Biochemist: How does a nanobody grip a surface where charged side chains lie among exposed leucines, valines and prolines? That is the problem at this site on a bacterial SnoaL-like domain-containing protein.

The target sequence: MTAPSKSPLQVVQAQLDAYNAKDIEALLLAYAPDAEQYTLHGALLARGQEQMRERFLVRFGEPDLHARLLNRTVMANVVVDYELITRNFPEGVGTVEMICVYEVAEERIRKASFAVGATRMNTRP

The starting nanobody: DVQLVESGGGLVQPGGSLRLSCAASGFTGSPYLMGWFRQAPGKEREFIGAIYWKSGSTFYAVSVKGRFTISRDNSKNTLYLQMNSLRPEDTAVYYCAAREKYDRDFLKPFDYWGQGTLVTVSS

Predicted structure:
């Protein structure tokens, strides 16, 4: 019990910190080698480090990318993050709400599922 | 059929410049997003940068920002990569990639890829 191990919360926080730092190697270390990413309704987005790397690297190219954590719930090995993400959309900078559900095992994210919420463009005069 | 054909690769000295082209054909309309990747022997594929086709807005990986410029020619459906101040570590096969339609979540990385063009930077 006293052995230093990362809790599910610590693993998911490390993922968020790496994402906001655009640190691809630290980000991928938070995921299991064969981890999977899904939409909430089950469509597979990525399986394994190579596919996740490509998805994240394209996202990291967005100059205003930032995920703001609004709420976090931890239930055993499951962490649910409600985030507001600043994105560089074709129409300009805006935000999108996301629910991110992470399943952690062996100190790594094994599965992540995402629900996309409201998108809002930053208004310009 | 969608095809992406890169050209313009070759041997260049350090500090030199090179412009790559990617001719796109077979889209029903204009692509949504086009970009460049590179892969050195024995390494993972690396994102370089991309352009939103309609708006012309660009973004770049930190490793090449300030040295590489992406542009396009709508009339020729051609993507360009201008590479300046080249270094030996820029040696790689350069790939053009495209996403045909808007994908709110980017459910797939890119739909189409070219075969690549080799750039060698050495003295």
């Amino acid at each position: 019990m006293t052995a230093p191990s990362k809790s599910p919360l610590q693993v998911v926080q490390a993922q968020l910190d790496a994402y906001n730092a655009k640190d691809i190697e630290a980000l991928l270390l938070a995921y299991a080698p064969d981890a999977e990413q899904y939409t909430l309704h089950g469509a597979l987005l990525a399986r394994g480090q190579e596919q996740m790397r490509e998805r994240f690297l394209v996202r990291f190219g967005e100059p205003d990318l930032h995920a703001r954590l609004l709420n976090r719930t931890v239930m055993a090995n499951v962490v649910v993050d409600y985030e507001l993400i600043t994105r560089n959309f074709p129409e300009g900078v805006g935000t999108v709400e996301m629910i991110c559900v992470y399943e952690v095992a062996e100190e790594r994210i094994r599965k992540a599922s995402f629900a996309v919420g409201a998108t809002r463009m930053n208004t310009r005069p | 059929d969608v095809q992406l054909v890169e050209s313009g690769g070759g041997l260049v000295q350090p500090g030199g410049s090179l412009r790559l082209s990617c001719a796109a054909s077979g889209f029903t309309g204009s692509p949504y997003l086009m970009g460049w990747f590179r892969q050195a022997p024995g390494k993972e594929r690396e994102f370089i940068g991309a352009i939103y086709w309609k708006s012309g807005s660009t973004f770049y990986a930190v490793s090449v920002k300030g040295r590489f410029t992406i542009s396009r020619d709508n009339s020729k459906n051609t993507l360009y990569l201008q590479m300046n101040s080249l270094r030996p570590e820029d040696t790689a096969v350069y790939y053009c990639a495209a996403r045909e339609k808007y994908d709110r979540d980017f459910l797939k990385p890119f739909d189409y890829w070219g075969q690549g063009t080799l750039v060698t930077v050495s003295s």

Structural biologist: All the structures and effects here come from prediction, with no binding measurements behind them. Numbering is sequential along each chain, without an antibody scheme. Initially, the binder's CDR1 and CDR2 loops meet target Pro90, its framework lies against the target helix around Val58, and CDR3 reaches target Leu45, Arg55, Val58 and Val116.

Biochemist: What do R104N and F106Y do together in CDR3?

Structural biologist: Computed binding stays about level. Asn104 keeps the arginine's contact with target Val116 but loses its hydrogen bond to the Gly117 backbone. Tyr106 retains a backbone hydrogen bond to target Arg55 and adds packing against Leu45, Phe114, Ala115 and Val116, while binder Asp105 gains a salt bridge to target Arg59. The extra contacts bring no clear benefit, so the starting design stays.

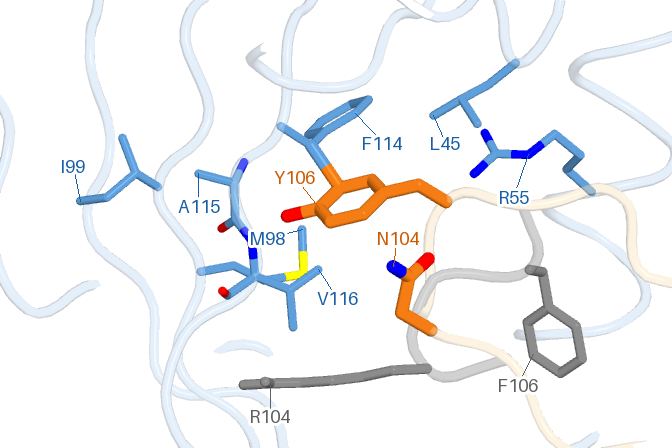
F106Y and R104N near target Arg55 and Val116, with the old binder laid onto the new pose, old side chains gray, new ones orange and target residues blue. In every panel, a dashed line is a polar contact in that particular model; the text goes by what most predictions agree on, which may be fewer bonds.

Biochemist: What about Y32I in CDR1?

Structural biologist: It makes little predicted difference. The tyrosine rests on target Pro90, whereas isoleucine finds no lasting partner. Binder Arg104 shifts from target Val116 and Gly117 to Phe89, and new packing elsewhere, including binder Phe37 on target Val58, may compensate.

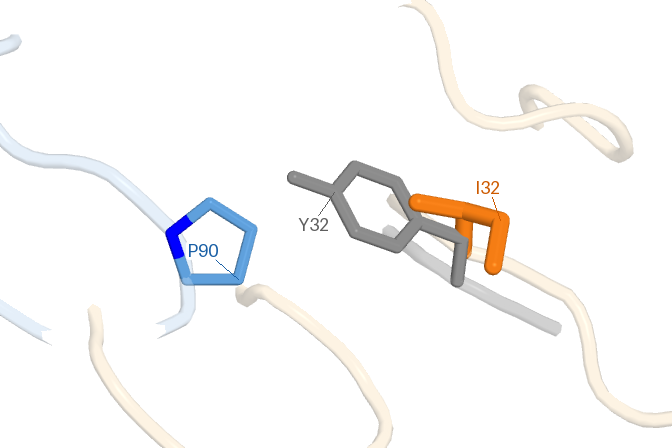
Y32I shown with target Pro90.

Biochemist: And removing a CDR3 charge with D105N?

Structural biologist: Computed binding is essentially unchanged. Aspartate and asparagine both only graze target Val116, so the charge seems to matter little here. Binder Arg104 loses its packing on that valine at no evident cost.

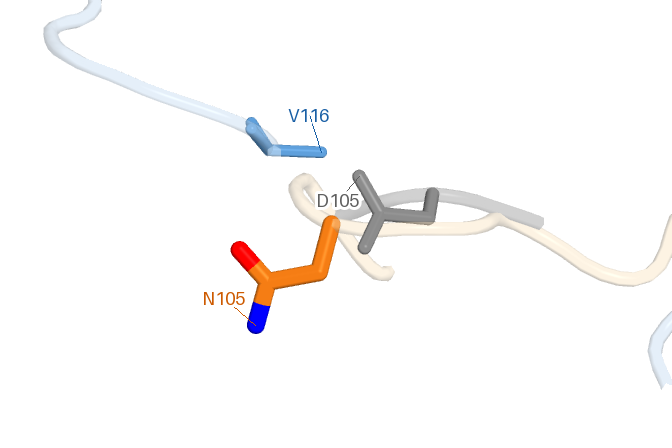
D105N beside target Val116.

Biochemist: How does the CDR2 variant with Y52W and S55T fare?

Structural biologist: Much like the start, in predicted binding. Tyr52 hydrogen-bonds to the target's Asn88 backbone and lies against Pro90; tryptophan gives up both and merely brushes target Glu62. Thr55 loses the serine's faint touch on target Pro90. Among other shifts, a new salt bridge from binder Arg45 to target Glu50 may offset the losses.

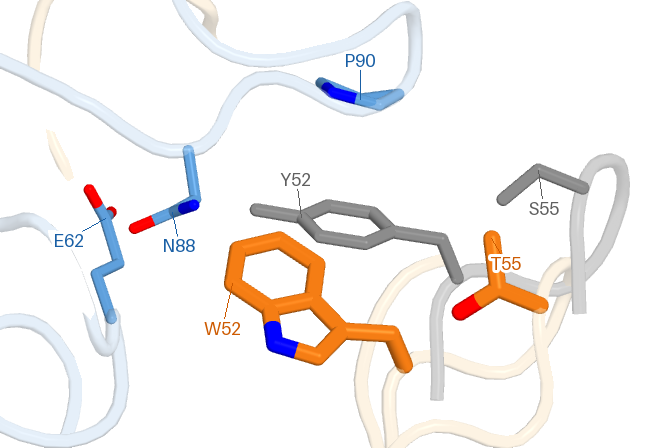
Y52W and S55T with target Glu62, Asn88 and Pro90.

Biochemist: What does F106L do?

Structural biologist: It leaves computed binding about where it was. The backbone hydrogen bond from binder Phe106 to target Arg55 disappears, and leucine only skims target Leu45, Arg55, Arg59 and Met98. The start remains the best design so far.

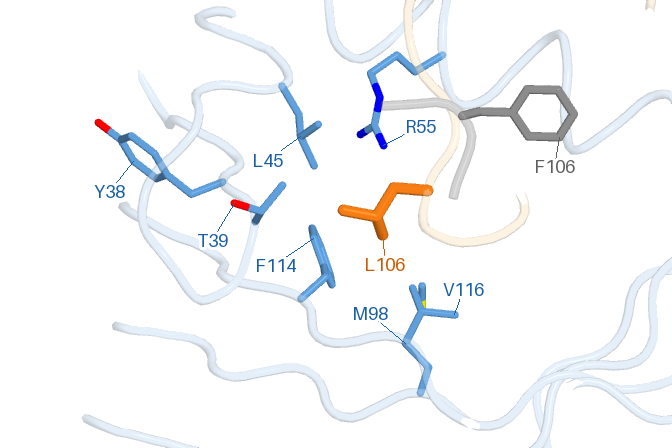
F106L near target Leu45, Arg55 and Met98, with the old binder laid onto the new pose.

Biochemist: And F106L combined with S57R in CDR2?

Structural biologist: Computed binding goes up, and both mutations carry forward. Binder Ser57 has no stable partner, but the longer arginine reaches target Pro63. Leu106 here keeps the backbone hydrogen bond to target Arg55 and nestles against Met98 and Val116. Since F106L alone is neutral, Arg57 probably supplies the gain, by itself or in concert with the leucine.

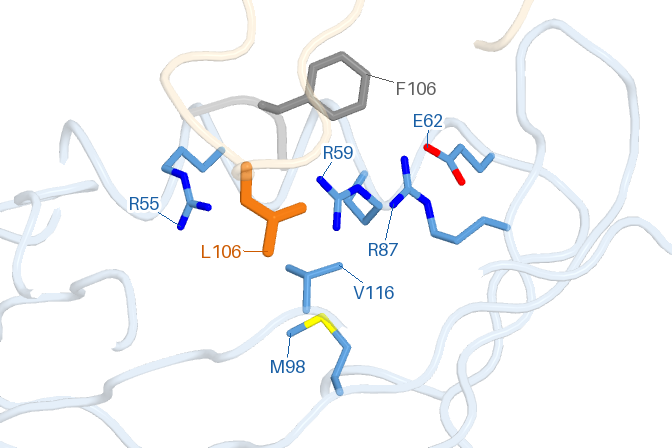
F106L among target Arg55, Met98 and Val116.

Biochemist: On that background, what about Y52N and L107E?

Structural biologist: They are predicted to impair binding severely, and the nanobody can no longer be placed reliably. Tyr52 had engaged target Asn88 and Pro90, and Leu107 in CDR3 had covered target Leu45. Removing a ring and putting a charge beside a hydrophobic patch could each hurt, but their effects can't be separated.

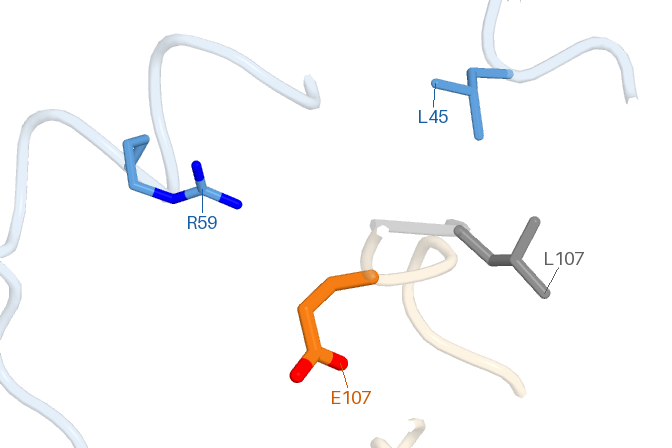
L107E near target Leu45 and Arg59, with the variant laid onto the earlier design's pose.

Biochemist: What happens with R57Q?

Structural biologist: Computed binding goes down. The arginine's packing against target Pro63 is lost, and glutamine makes no consistent contact instead. That suggests the arginine's reach, or perhaps its charge, is useful.

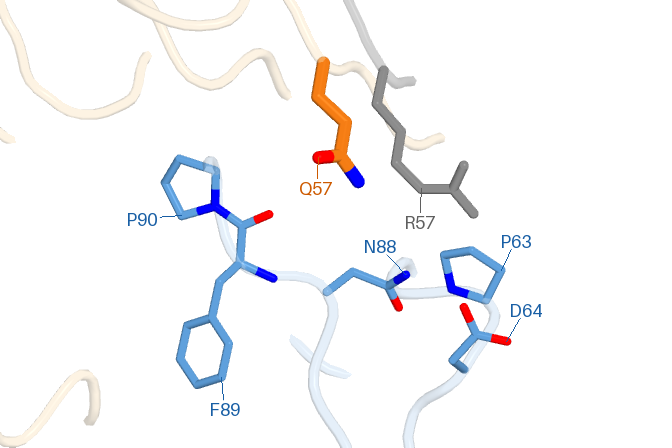
R57Q with target Pro63, Asp64 and Pro90.

Biochemist: And R104H with P109W, both in CDR3?

Structural biologist: Computed binding drops sharply, leaving no trustworthy arrangement to inspect. Beforehand, Arg104 is only loosely near target Val116, Gly117 and Thr119, while binder Pro109 fits against target Arg55 and Val58. A bulky tryptophan might crowd that helix, though the histidine may contribute too.

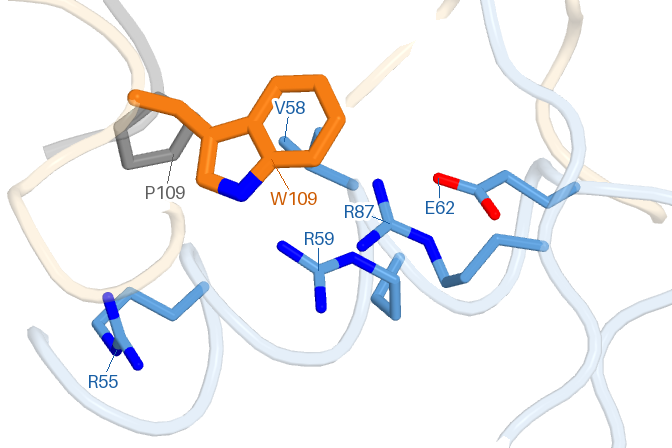
P109W with target Arg55, Val58 and Arg59.

Biochemist: What if those positions take R104Y and P109I?

Structural biologist: That pair is predicted to impair binding. Tyr104 finds target Phe89, and Ile109 keeps the proline's partners. However, binder Leu107 leaves target Leu45, and binder Phe110 leaves target Val58. The mutations may reshape the loop at the expense of its hydrophobic packing.

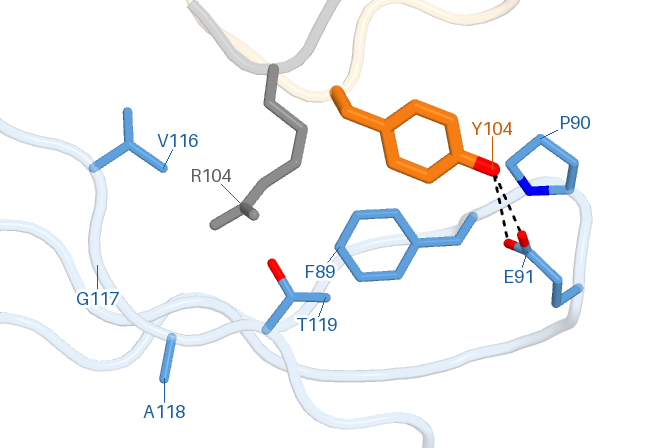
R104Y near target Phe89, Val116 and Gly117.

Biochemist: How about adding a hydroxyl in CDR3 with F110Y?

Structural biologist: Computed binding falls. Phe110 sits against target Val58, and the tyrosine variant's placement is too uncertain to give contacts. Plausibly, that nonpolar contact offers neither room nor a partner for a hydroxyl.

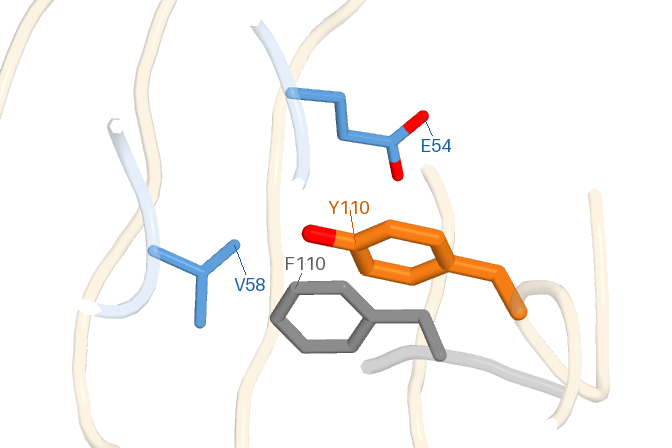
F110Y with target Glu54 and Val58.

Biochemist: And two aromatic mutations, R104F and L106Y?

Structural biologist: Together they lower computed binding. Leu106 had packed against target Met98 and Val116, and Arg104 made only glancing contacts. With no dependable model of the new complex, the cause is unclear, especially as Tyr106 is tolerated alongside Asn104 in the starting design.

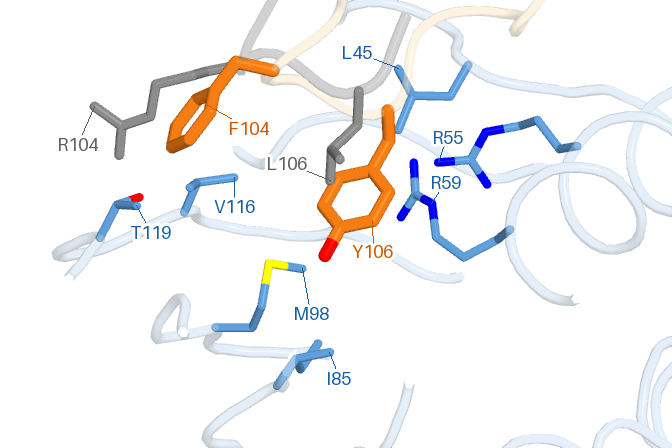
L106Y and R104F with target Arg55, Met98 and Val116.

Biochemist: What comes of R104N with P109A?

Structural biologist: Predicted binding holds roughly steady. Asn104 meets target Val116, while Ala109 keeps only light contact with target Leu45 and Arg55. Binder Leu107 loses its packing, but binder Asp105 gains a backbone hydrogen bond to target Arg59 and contact with Phe89, perhaps balancing things. The best design so far still carries just S57R and F106L.

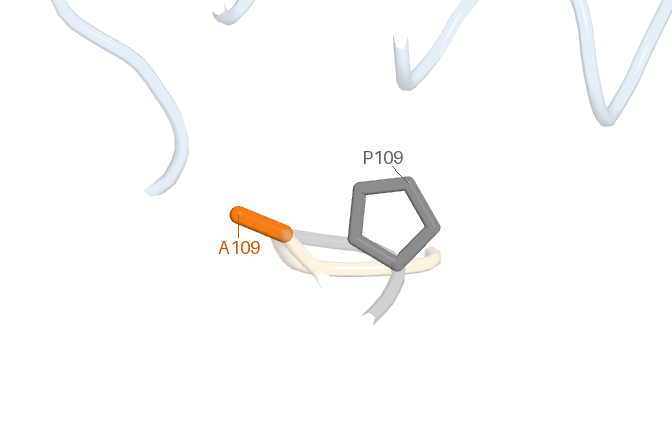
P109A, with the old binder laid onto the new pose.

Biochemist: What does S55T do when added to that design?

Structural biologist: Computed binding goes up greatly, and the mutation is kept. Serine hardly reaches target Pro90, whereas threonine packs against it and hydrogen-bonds to its backbone. Binder Arg57 also gains hydrogen bonds to the target backbone at Pro90 and Glu91, and binder Arg104 regains target Val116. The added methyl may both pack and orient the hydroxyl. S55T brings no gain in the earlier variant with Trp52 and Ser57, so its benefit probably depends on its neighbours.

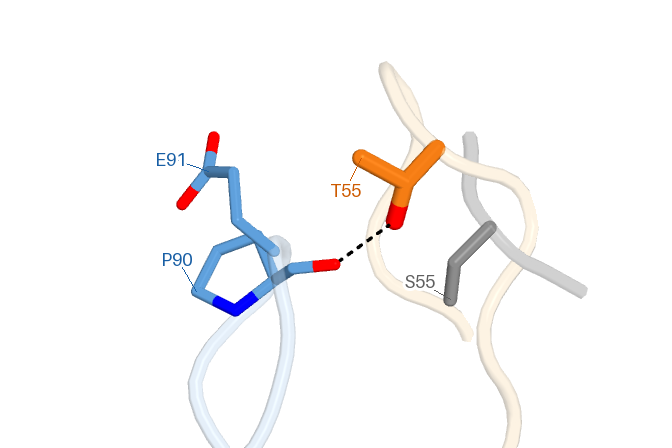
S55T beside target Pro90 and Glu91.

Biochemist: And Y32L in CDR1 with K108E in CDR3?

Structural biologist: This variant is predicted to bind less well. Leucine retains only a trace of the tyrosine's contact with target Pro90. Glu108 just brushes target Leu45, where lysine had no regular partner. Binder Tyr102 picks up target Pro90, and binder Arg104 moves from target Val116 to Arg87 and Phe89. Since Y32I is tolerated earlier, I can't simply blame the lost ring; the charge reversal may matter.

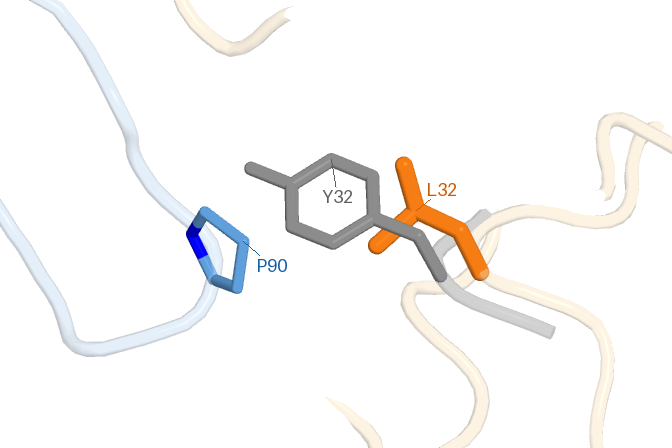
Y32L beside target Pro90.

Biochemist: What about L106F with L107Y?

Structural biologist: They are predicted to improve binding, and both are retained. In the best design so far, Leu106 only grazes target Leu45, while Leu107 lies against it. Now Phe106 covers target Ala43 and Leu45, and Tyr107 packs along target Arg55 and Arg59, with a backbone hydrogen bond to Arg55. Aromatic rings suit arginine's flat, charged end and its aliphatic stem, which may help, though neither mutation is isolated here.

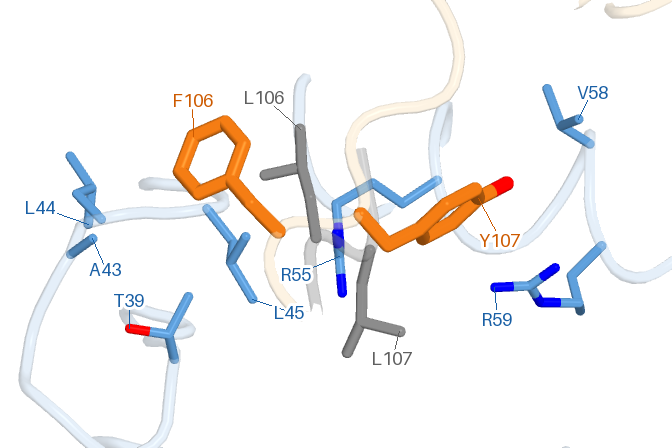
L107Y and L106F with target Ala43, Leu45, Arg55 and Arg59.

Biochemist: And Y107N from there?

Structural biologist: Computed binding goes down. Asn107 keeps the backbone hydrogen bond to target Arg55 and contacts Leu45, but no longer packs against either arginine. Binder Phe106 also loses target Ala43, and binder Lys108 loses target Leu45. The ring therefore seems to offer something the backbone bond cannot.

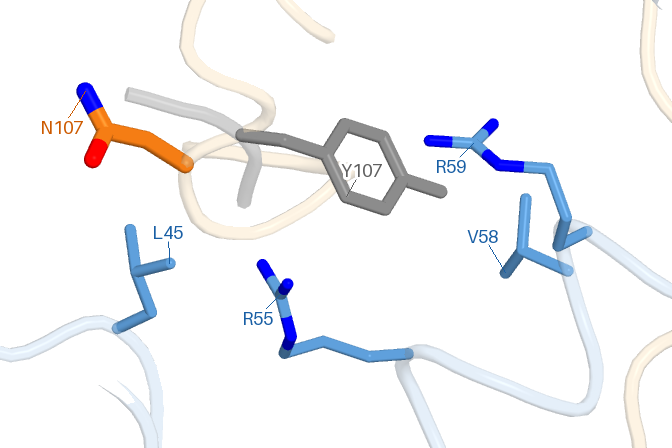
Y107N with target Leu45, Arg55 and Arg59.

Biochemist: Which design is best overall?

Structural biologist: The one carrying S55T, S57R and L107Y, with position 106 back to phenylalanine. Its predicted binding is far better than the start's, and its interface is modelled with confidence.

Its sequence: DVQLVESGGGLVQPGGSLRLSCAASGFTGSPYLMGWFRQAPGKEREFIGAIYWKTGRTFYAVSVKGRFTISRDNSKNTLYLQMNSLRPEDTAVYYCAAREKYDRDFYKPFDYWGQGTLVTVSS

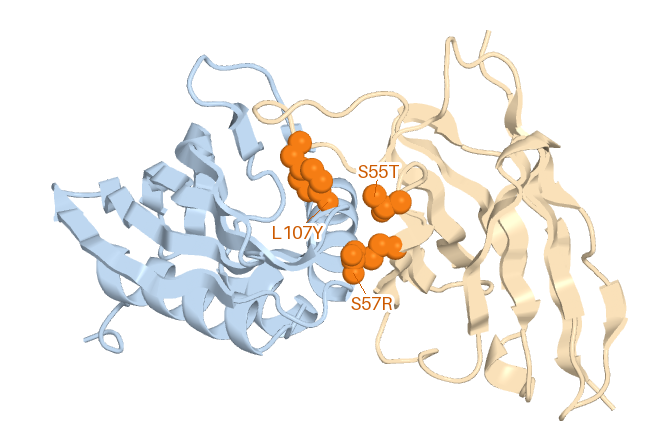
The whole final complex, with the target pale blue, the binder pale orange and side chains that differ from the start as orange spheres.

Biochemist: So what does this target want from a binder?

Structural biologist: The predictions favor a CDR2 that both packs on the target's Pro90 loop and hydrogen-bonds to the nearby backbone, using tyrosine at 52, the small, branched threonine at 55 and a long arginine at 57. In CDR3 they favor phenylalanine at 106 over target Leu45, paired with tyrosine at 107 against target Arg55 and Arg59, and a nonpolar ring at 110 on target Val58. Binder Phe37, Phe47 and Trp113 also line that helix, and binder Arg45 pairs with target Glu54, though no variant tests these framework positions.

They disfavor glutamine at binder position 57, asparagine at 107 and tyrosine at 110. Among paired mutations, they argue against Y52N with L107E, Y32L with K108E, and an aromatic residue at 104 combined with a larger one at 106 or 109. Extra contacts alone do not ensure better predicted binding, so judge each side chain together with its neighbours.